# Reshaping a nanobody against an Hpt domain

A histidine stands out on one helix of this binding site, among leucines, small residues and scattered charges. The target is an Hpt domain protein from unclassified Methyloversatilis, possibly one domain of a longer chain.

Target sequence: MPPDSDIAANPVIDAVRIDDLRALLGDALDDILRTWLEDAPAGLAAARRAGQAGEPDALIKAIHGVKGSAGNVGAIELSEVSGVLERRLKRADPALDLDAELTRLDTCYTRAACHIRTLIRS

Starting nanobody: QVQLVESGGGLVQPGGSLRLSCAASGFTLSDYLMTWVRQAPGKGPEWIAVILNDIPVNRTDSTKGRFTISRDNAKNTLYLQMTSLKPEDTALYYCAKDELRRKPRYYRGPGTQVTVSS

Here is the predicted structure of the unmutated complex.
Amino acid sequence: MPPDSDIAANPVIDAVRIDDLRALLGDALDDILRTWLEDAPAGLAAARRAGQAGEPDALIKAIHGVKGSAGNVGAIELSEVSGVLERRLKRADPALDLDAELTRLDTCYTRAACHIRTLIRS
Amino acid sequence: QVQLVESGGGLVQPGGSLRLSCAASGFTLSDYLMTWVRQAPGKGPEWIAVILNDIPVNRTDSTKGRFTISRDNAKNTLYLQMTSLKPEDTALYYCAKDELRRKPRYYRGPGTQVTVSS
Repeated sequence: MPPDSDIAANPVIDAVRIDDLRALLGDALDDILRTWLEDAPAGLAAARRAGQAGEPDALIKAIHGVKGSAGNVGAIELSEVSGVLERRLKRADPALDLDAELTRLDTCYTRAACHIRTLIRS
Repeated sequence: QVQLVESGGGLVQPGGSLRLSCAASGFTLSDYLMTWVRQAPGKGPEWIAVILNDIPVNRTDSTKGRFTISRDNAKNTLYLQMTSLKPEDTALYYCAKDELRRKPRYYRGPGTQVTVSS
């Protein structure tokens, strides 16, 4: 599968993954989604603090956490953009505008959060 | 290489307890949905517990309150604490990574046998 076809399949939310999680977890999915909505902003804030402090290992760790937890709940846009940023950070890409990229992640989170709130039933 | 290895099974009397372990290598366990599944002879698999984003979920009513899924991130190891064991809990128990039906990229261990008998 070519990598660029995954970009075309990256809406804000992976609806198939959400359906699979609902089938597996039932009503417990609501608690998982609420926890993610609360935790993801703290992960993004931790990334921004590490970037401001010039701490690249802490920054990479924070971005990795955002990528993983977002992917797990089906926030695929945020997960994929976080993954691209993580890879650029690991190779110390000199063209990286970190503040712009972190702002892009904040925007992805906002879109995902709006959608995920509509999926919570209780 | 991705690998999952279960241990801790054995023969136990009704009412007894066991702690199953699932040691993971080749990936970071906390990054993924992880499950405990059991399969008794002649029966289909039963997903009994799930942990996702540090949130444990018990799926099976008959094991609620008796079985607890947990994780030790420093050891990259998944656990199933089993108490008040019953003969109907007799099964092969295995852990699995990312068991979602849509994309059955399935990593499981060989399992550990739990036998509950007088």

All structures and binding outcomes here are computed, not measured. Residues are numbered sequentially along each chain, without an antibody numbering scheme. Each mutant is built on the current lead, initially the starting nanobody, and compared with it.

## 1. R101F and P104L

Neither Arg101 nor Pro104, in the binder's CDR3, touches the target steadily. What happens when they become phenylalanine and leucine?

Predicted affinity rises, and this mutant becomes the current lead. Phe101 rests against target Ala23 and Leu24, while Leu104 finds no steady partner. Added hydrophobic contact may help, though either swap could be responsible.

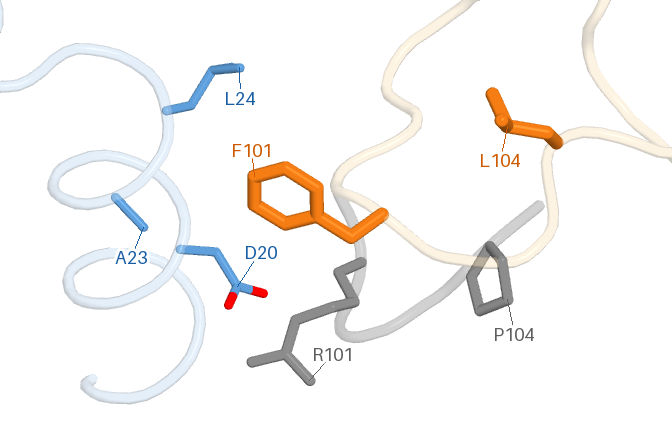
R101F and P104L, with old side chains gray, new ones orange, and target Asp20, Ala23 and Leu24 blue. In every panel, a dashed line is a polar contact in that particular model; a bond that most other predictions lack is treated as absent in the text.

## 2. R59L and L100W

Arg59 in CDR2 lies against target Leu24 and hydrogen-bonds to its backbone, while CDR3's Leu100 touches target Asp20. How do leucine and tryptophan fare?

The mutant comes out behind in the prediction. Leu59 keeps only the packing, and Trp100 makes no lasting contact. Binder Trp47 and Val50 also lose target Leu24, and Val50 loses Leu25, suggesting poorer coverage of this hydrophobic patch.

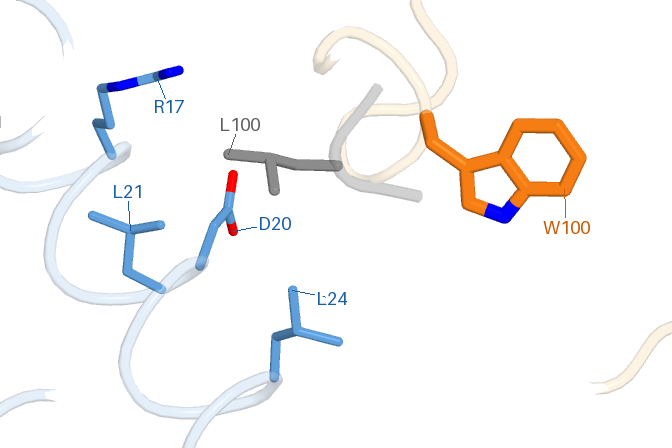
L100W beside target Arg17, Asp20, Leu21 and Leu24.

## 3. L52I and K103R

CDR2's Leu52 sits against target Ile32 and Asn72, while CDR3's Lys103 has no stable partner. Do two conservative swaps matter?

Predicted affinity increases, and both are carried forward. Ile52 keeps the same neighbours, and Arg103 takes over a salt bridge to target Asp20 from binder Arg102. Binder Leu33 replaces Phe101 against target Leu24. These exchanges do not clearly explain the gain.

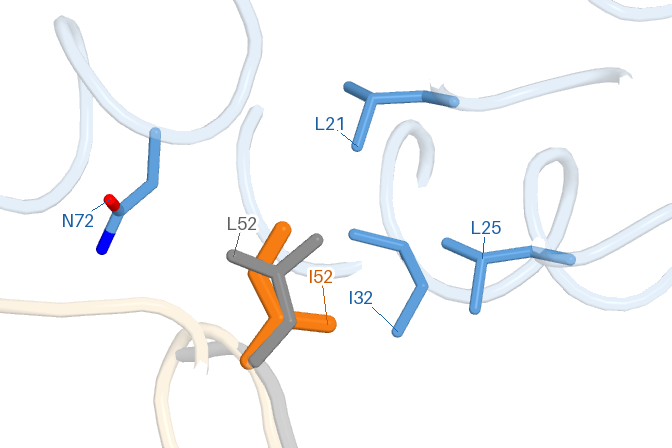
L52I among target Leu21, Leu25, Ile32 and Asn72.

## 4. I52L and F101R

Binder Ile52 touches target Ile32 and Asn72, and Phe101 now meets target Ile76. What if both revert to their starting residues?

Predicted affinity holds about level, so the current lead stays. Leu52 packs as isoleucine does, Arg101 grazes target Arg17, and binder Arg102 gains a salt bridge to target Asp14. Either aliphatic isomer seems acceptable at position 52.

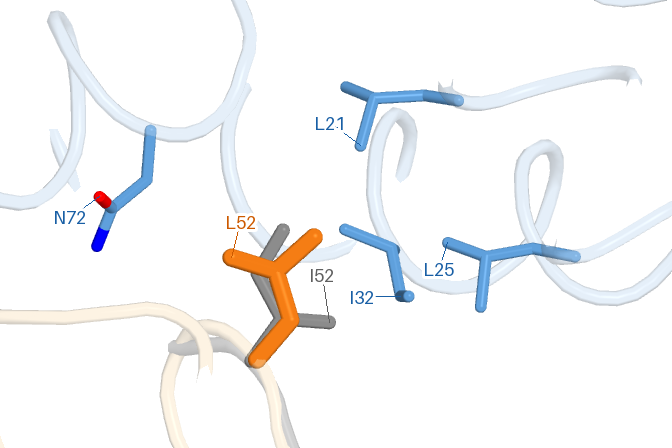
I52L with target Ile32 and Asn72 nearby.

## 5. N53F and D98E

Asn53 in CDR2 hydrogen-bonds to target Asn72 and the backbone of Ser69. CDR3's Asp98 forms a salt bridge with target Arg17. What do an aromatic ring and a longer acid bring?

Predicted affinity falls sharply. Glu98 keeps the bridge, and Phe53 presses against target Ile32, Thr35, Trp36, Ser69, Asn72 and Val73. That packing probably cannot replace asparagine's hydrogen bonds. Binder Asp31 also loses its bond to target His64.

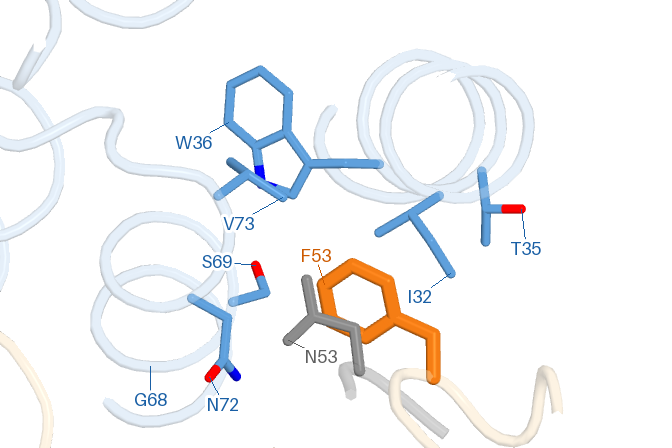
N53F facing target Trp36, Ser69, Asn72 and Val73.

## 6. N53R and Y106W

Binder Asn53 links target Ser69 and Asn72, while CDR3's Tyr106 only brushes target Leu24. How do arginine and tryptophan compare?

They come out far behind in the prediction. Arg53 forms a salt bridge with target Asp39, and Trp106 settles on Leu24. Arginine is a good hydrogen-bond donor, but seems too long to reproduce the bonds of the short amide.

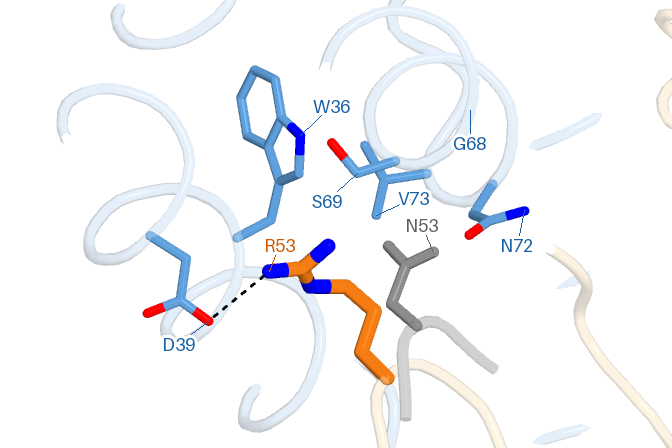
N53R near target Trp36, Asp39, Ser69 and Asn72.

## 7. N53I and L100A

Binder Leu100 now skims target Arg17, Gly71 and Asn72. What if it shrinks to alanine while isoleucine replaces the hydrogen-bonded Asn53?

A large decrease in predicted affinity follows. Ile53 contacts target Ile32, Trp36 and Ser69, and Ala100 scarcely reaches Arg17. Trading polar bonds for hydrophobic contact at position 53 again looks costly.

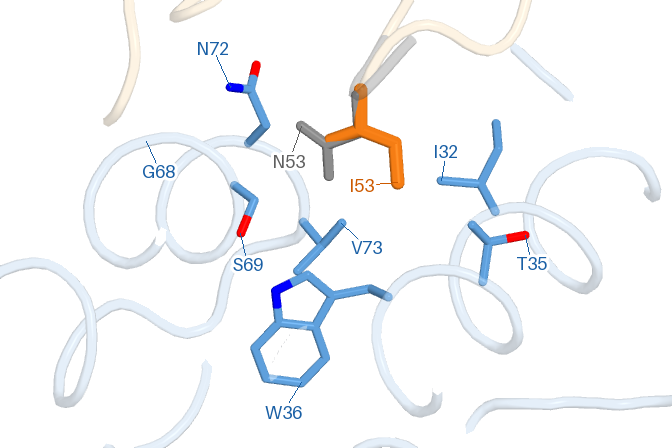
N53I beside target Ile32, Trp36 and Ser69.

## 8. N53S and R103F

Binder Asn53 bonds to target Ser69 and Asn72, and Arg103 pairs with target Asp20. What follows from serine and phenylalanine in their places?

Predicted affinity decreases steeply. Ser53 hardly reaches Asn72, and Phe103 lies against target Asp20 and Leu24 with no salt bridge. Serine is polar but probably too short, although both swaps may contribute.

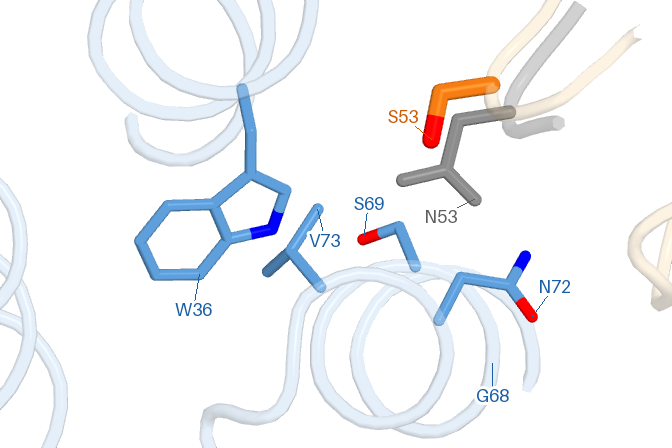
N53S opposite target Ser69 and Asn72.

## 9. D31E, R103S and Y106I

CDR1's Asp31 hydrogen-bonds to target His64 and, through its backbone, to Asn72. Binder Arg103 pairs with target Asp20, and Tyr106 grazes Leu24. What does changing all three do?

Predicted affinity is essentially unchanged, and the current lead remains. Glu31 preserves aspartate's contacts, while Ser103 and Ile106 have no steady partners. Binder Arg102 picks up the Asp20 bridge, which may compensate.

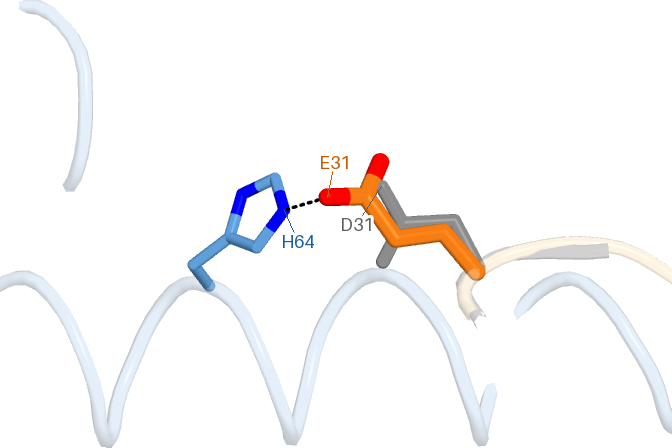
D31E next to target His64.

## 10. N53H and F101S

Binder Asn53 bonds to target Ser69 and Asn72, while Phe101 leans on target Ile76. How does a mutant with histidine and serine perform?

It comes out far behind in the prediction. His53 touches target Ser69 and Val73 without the hydrogen bonds, and Ser101 just brushes Arg17. Histidine can donate and accept such bonds, but its ring presumably presents the wrong geometry.

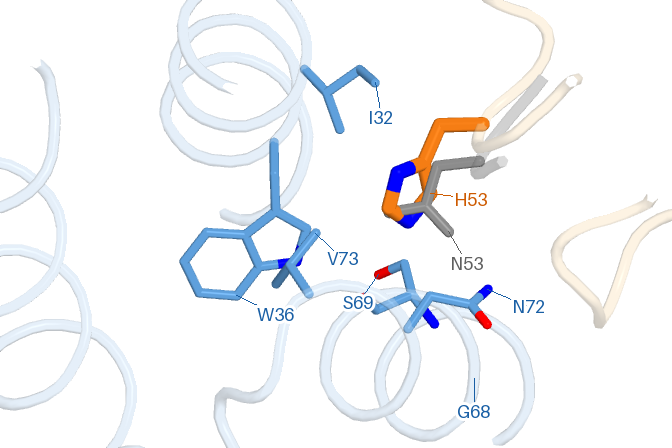
N53H among target Ser69, Asn72 and Val73.

## 11. N53S and R59L

Both residues bond to the target's backbone, binder Asn53 at Ser69 and binder Arg59 at Leu24. What happens when these CDR2 side chains are shortened together?

Predicted affinity falls a long way. Ser53 makes only glancing contact with target Asn72. Leu59 stays on Leu24, but binder Val50 leaves it. Losing Asn53, common to every large drop so far, is the likeliest cause.

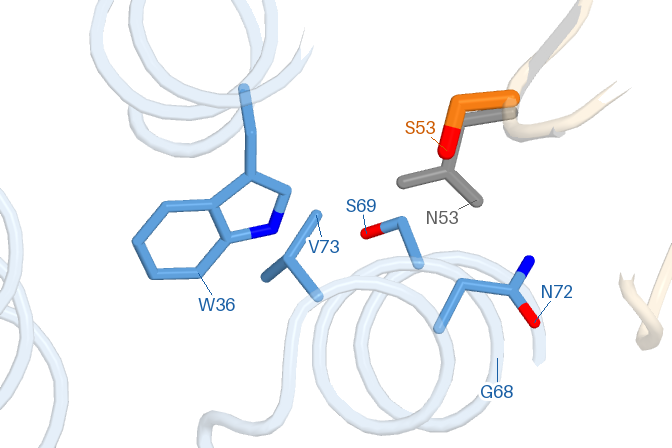
N53S with target Trp36, Ser69 and Asn72.

## 12. V50I and R59Y

CDR2's Val50 covers target Leu24 and Leu25, and binder Arg59 also holds Leu24. How do isoleucine and tyrosine suit this patch?

Predicted affinity decreases. Ile50 only skims the leucines, Tyr59 has no steady contact, and binder Arg103 loses its bridge to target Asp20. The bulkier shapes may prevent a close fit.

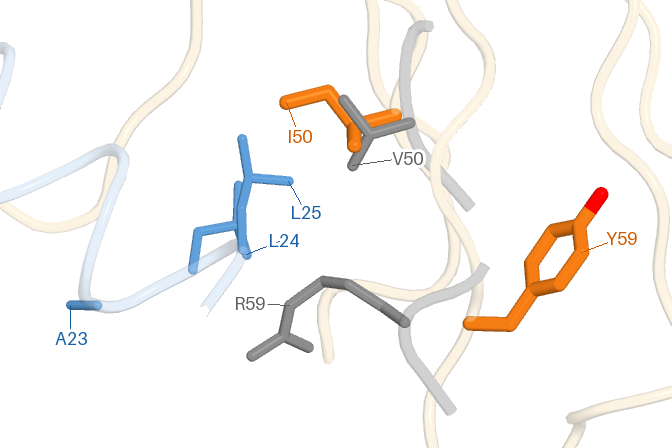
V50I and R59Y alongside target Ala23, Leu24 and Leu25.

## 13. I55Y and D98Y

CDR2's Ile55 rests on target Ile32 and Thr35, and binder Asp98 pairs with target Arg17. What does tyrosine do at both positions?

The prediction puts this mutant far behind. Tyr55 retains both neighbours and adds the target's Asp31, while Tyr98 meets target Leu24 instead of Arg17. The missing salt bridge is a plausible cause, though neither swap is tested alone.

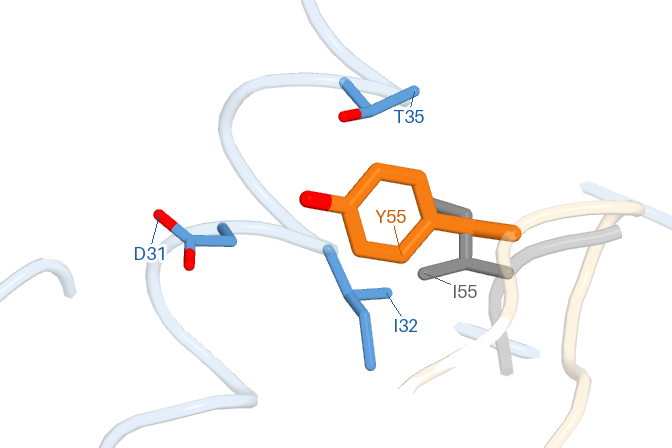
I55Y against target Asp31, Ile32 and Thr35.

## 14. I52L, L100E and R103M

Binder Ile52 contacts target Ile32 and Asn72, Leu100 lightly touches Arg17, Gly71 and Asn72, and Arg103 bridges to Asp20. What comes of restoring Leu52 while making CDR3 more negative?

Predicted affinity falls. Leu52 keeps its partners, Glu100 finds none, and Met103 shifts to target Leu24. The charge change may suit the surface around Asp20 poorly, and this time no neighbour takes over the bridge.

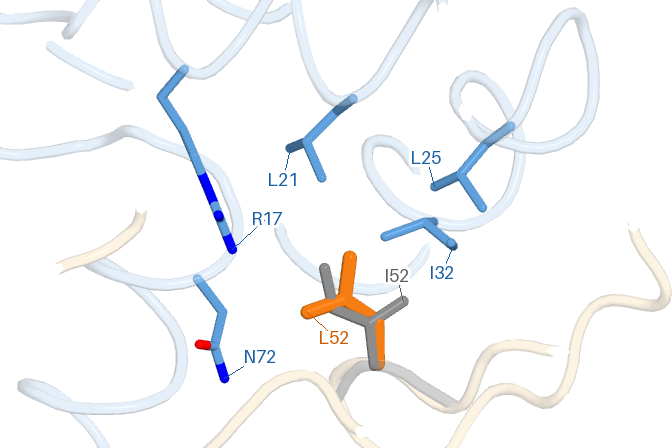
I52L amid target Leu21, Leu25, Ile32 and Asn72.

## 15. D31T, R59V and F101R

Binder Asp31 hydrogen-bonds to target His64, Arg59 bonds to the backbone of target Leu24, and Phe101 touches target Ile76. How do threonine, valine and arginine fare together?

The mutant comes out ahead in the prediction and becomes the current lead. Both hydrogen bonds go, but Thr31 keeps a backbone bond to target Asn72 and Val59 still covers Leu24. The backbones of binder Arg101 and Arg102 now bond to target Arg17, and that of Leu104 to Asp20. A better-seated CDR3 may outweigh the losses, though no single swap can be credited.

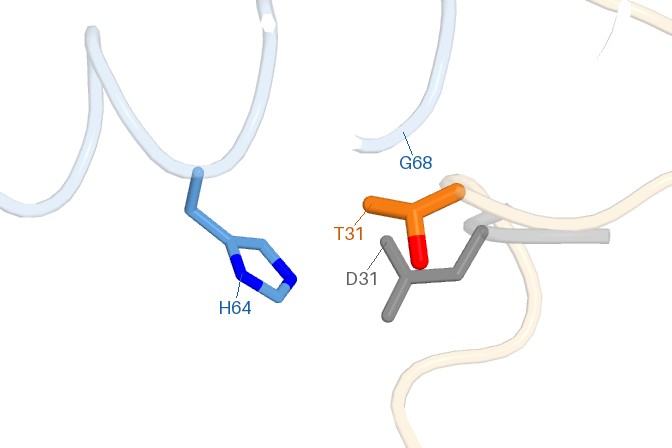
D31T near target His64 and Gly68.

## 16. I52Y, V57W and L104Y

In CDR2, Ile52 meets target Ile32 and Asn72, and Val57 meets Leu25 and Ala28. CDR3's Leu104 lies on target Asp20 and Leu21. What if all three become aromatic?

Predicted affinity falls heavily. No reliable bound arrangement emerges, so new contacts cannot be assigned. The large rings may crowd surfaces that fit aliphatic side chains.

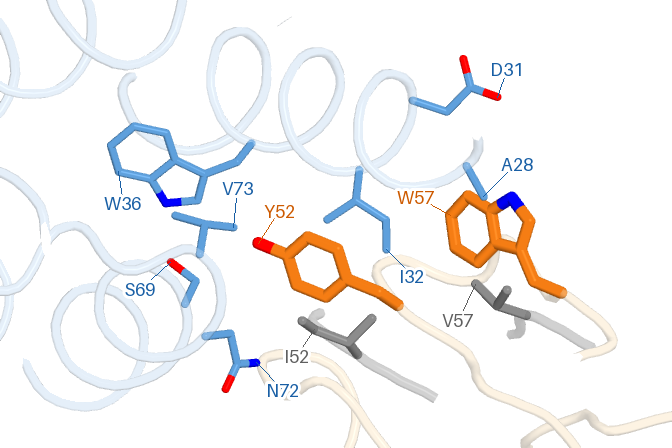
I52Y and V57W with target Ala28, Ile32, Trp36 and Asn72.

## 17. Y32T and I52N

CDR1's Tyr32 grazes target Asn72, while binder Ile52 sits against both Asn72 and target Ile32. How do two small polar replacements compare?

They come out far behind in the prediction, and the binder's placement is too uncertain to read contacts. Asparagine may be a poor partner for the target's hydrophobic Ile32, or binder Tyr32 may support its own loop.

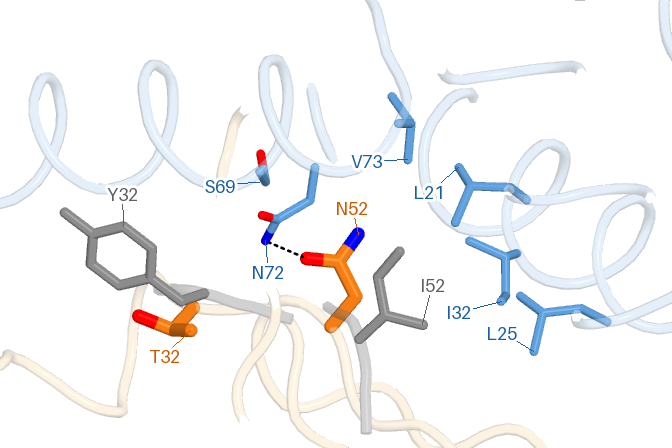
I52N and Y32T near target Leu25, Ile32 and Asn72.

## What this target wants from a binder

The best design is mutant 15, far ahead of the start in the prediction. It carries D31T, L52I, R59V, K103R and P104L, with position 101 back to arginine.

Final sequence: QVQLVESGGGLVQPGGSLRLSCAASGFTLSTYLMTWVRQAPGKGPEWIAVIINDIPVNVTDSTKGRFTISRDNAKNTLYLQMTSLKPEDTALYYCAKDELRRRLRYYRGPGTQVTVSS

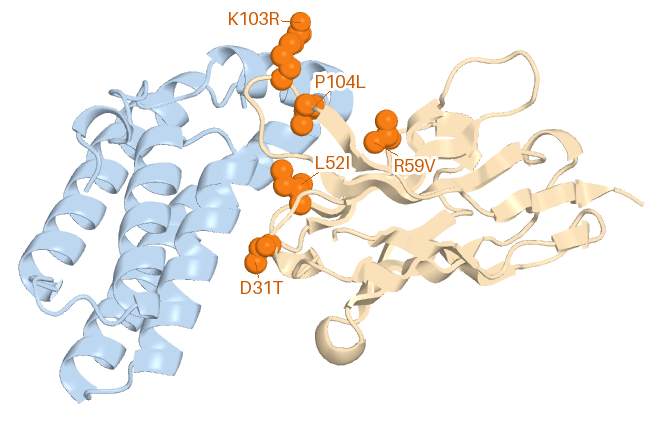
The final complex, with the target pale blue, the binder pale orange and side chains that differ from the start as orange spheres.

The predictions most consistently favor asparagine at binder position 53, where its amide bonds to target Ser69 and Asn72. Every mutant replacing it falls far behind, whatever swap accompanies it.

They also favor aliphatic side chains nearby. Binder Ile52 and Ile55 cover target Ile32, with leucine apparently acceptable at 52. Binder Val50, Val57 and Val59 join framework Trp47 over target Leu24 and Leu25. In CDR1, backbone bonds from Thr31 and Leu33 hold target Asn72, while a bond to target His64 appears dispensable.

In CDR3, the favored pattern is an acid at position 98 facing target Arg17, an arginine facing target Asp20, and backbone hydrogen bonds to both. Binder Leu100 and Leu104 add packing.

The predictions argue against trading Asn53 for more contact, leaving those target charges unpaired, or filling CDR2's aliphatic positions with aromatic rings. Because every mutant combines swaps, each of these single-position preferences remains an inference.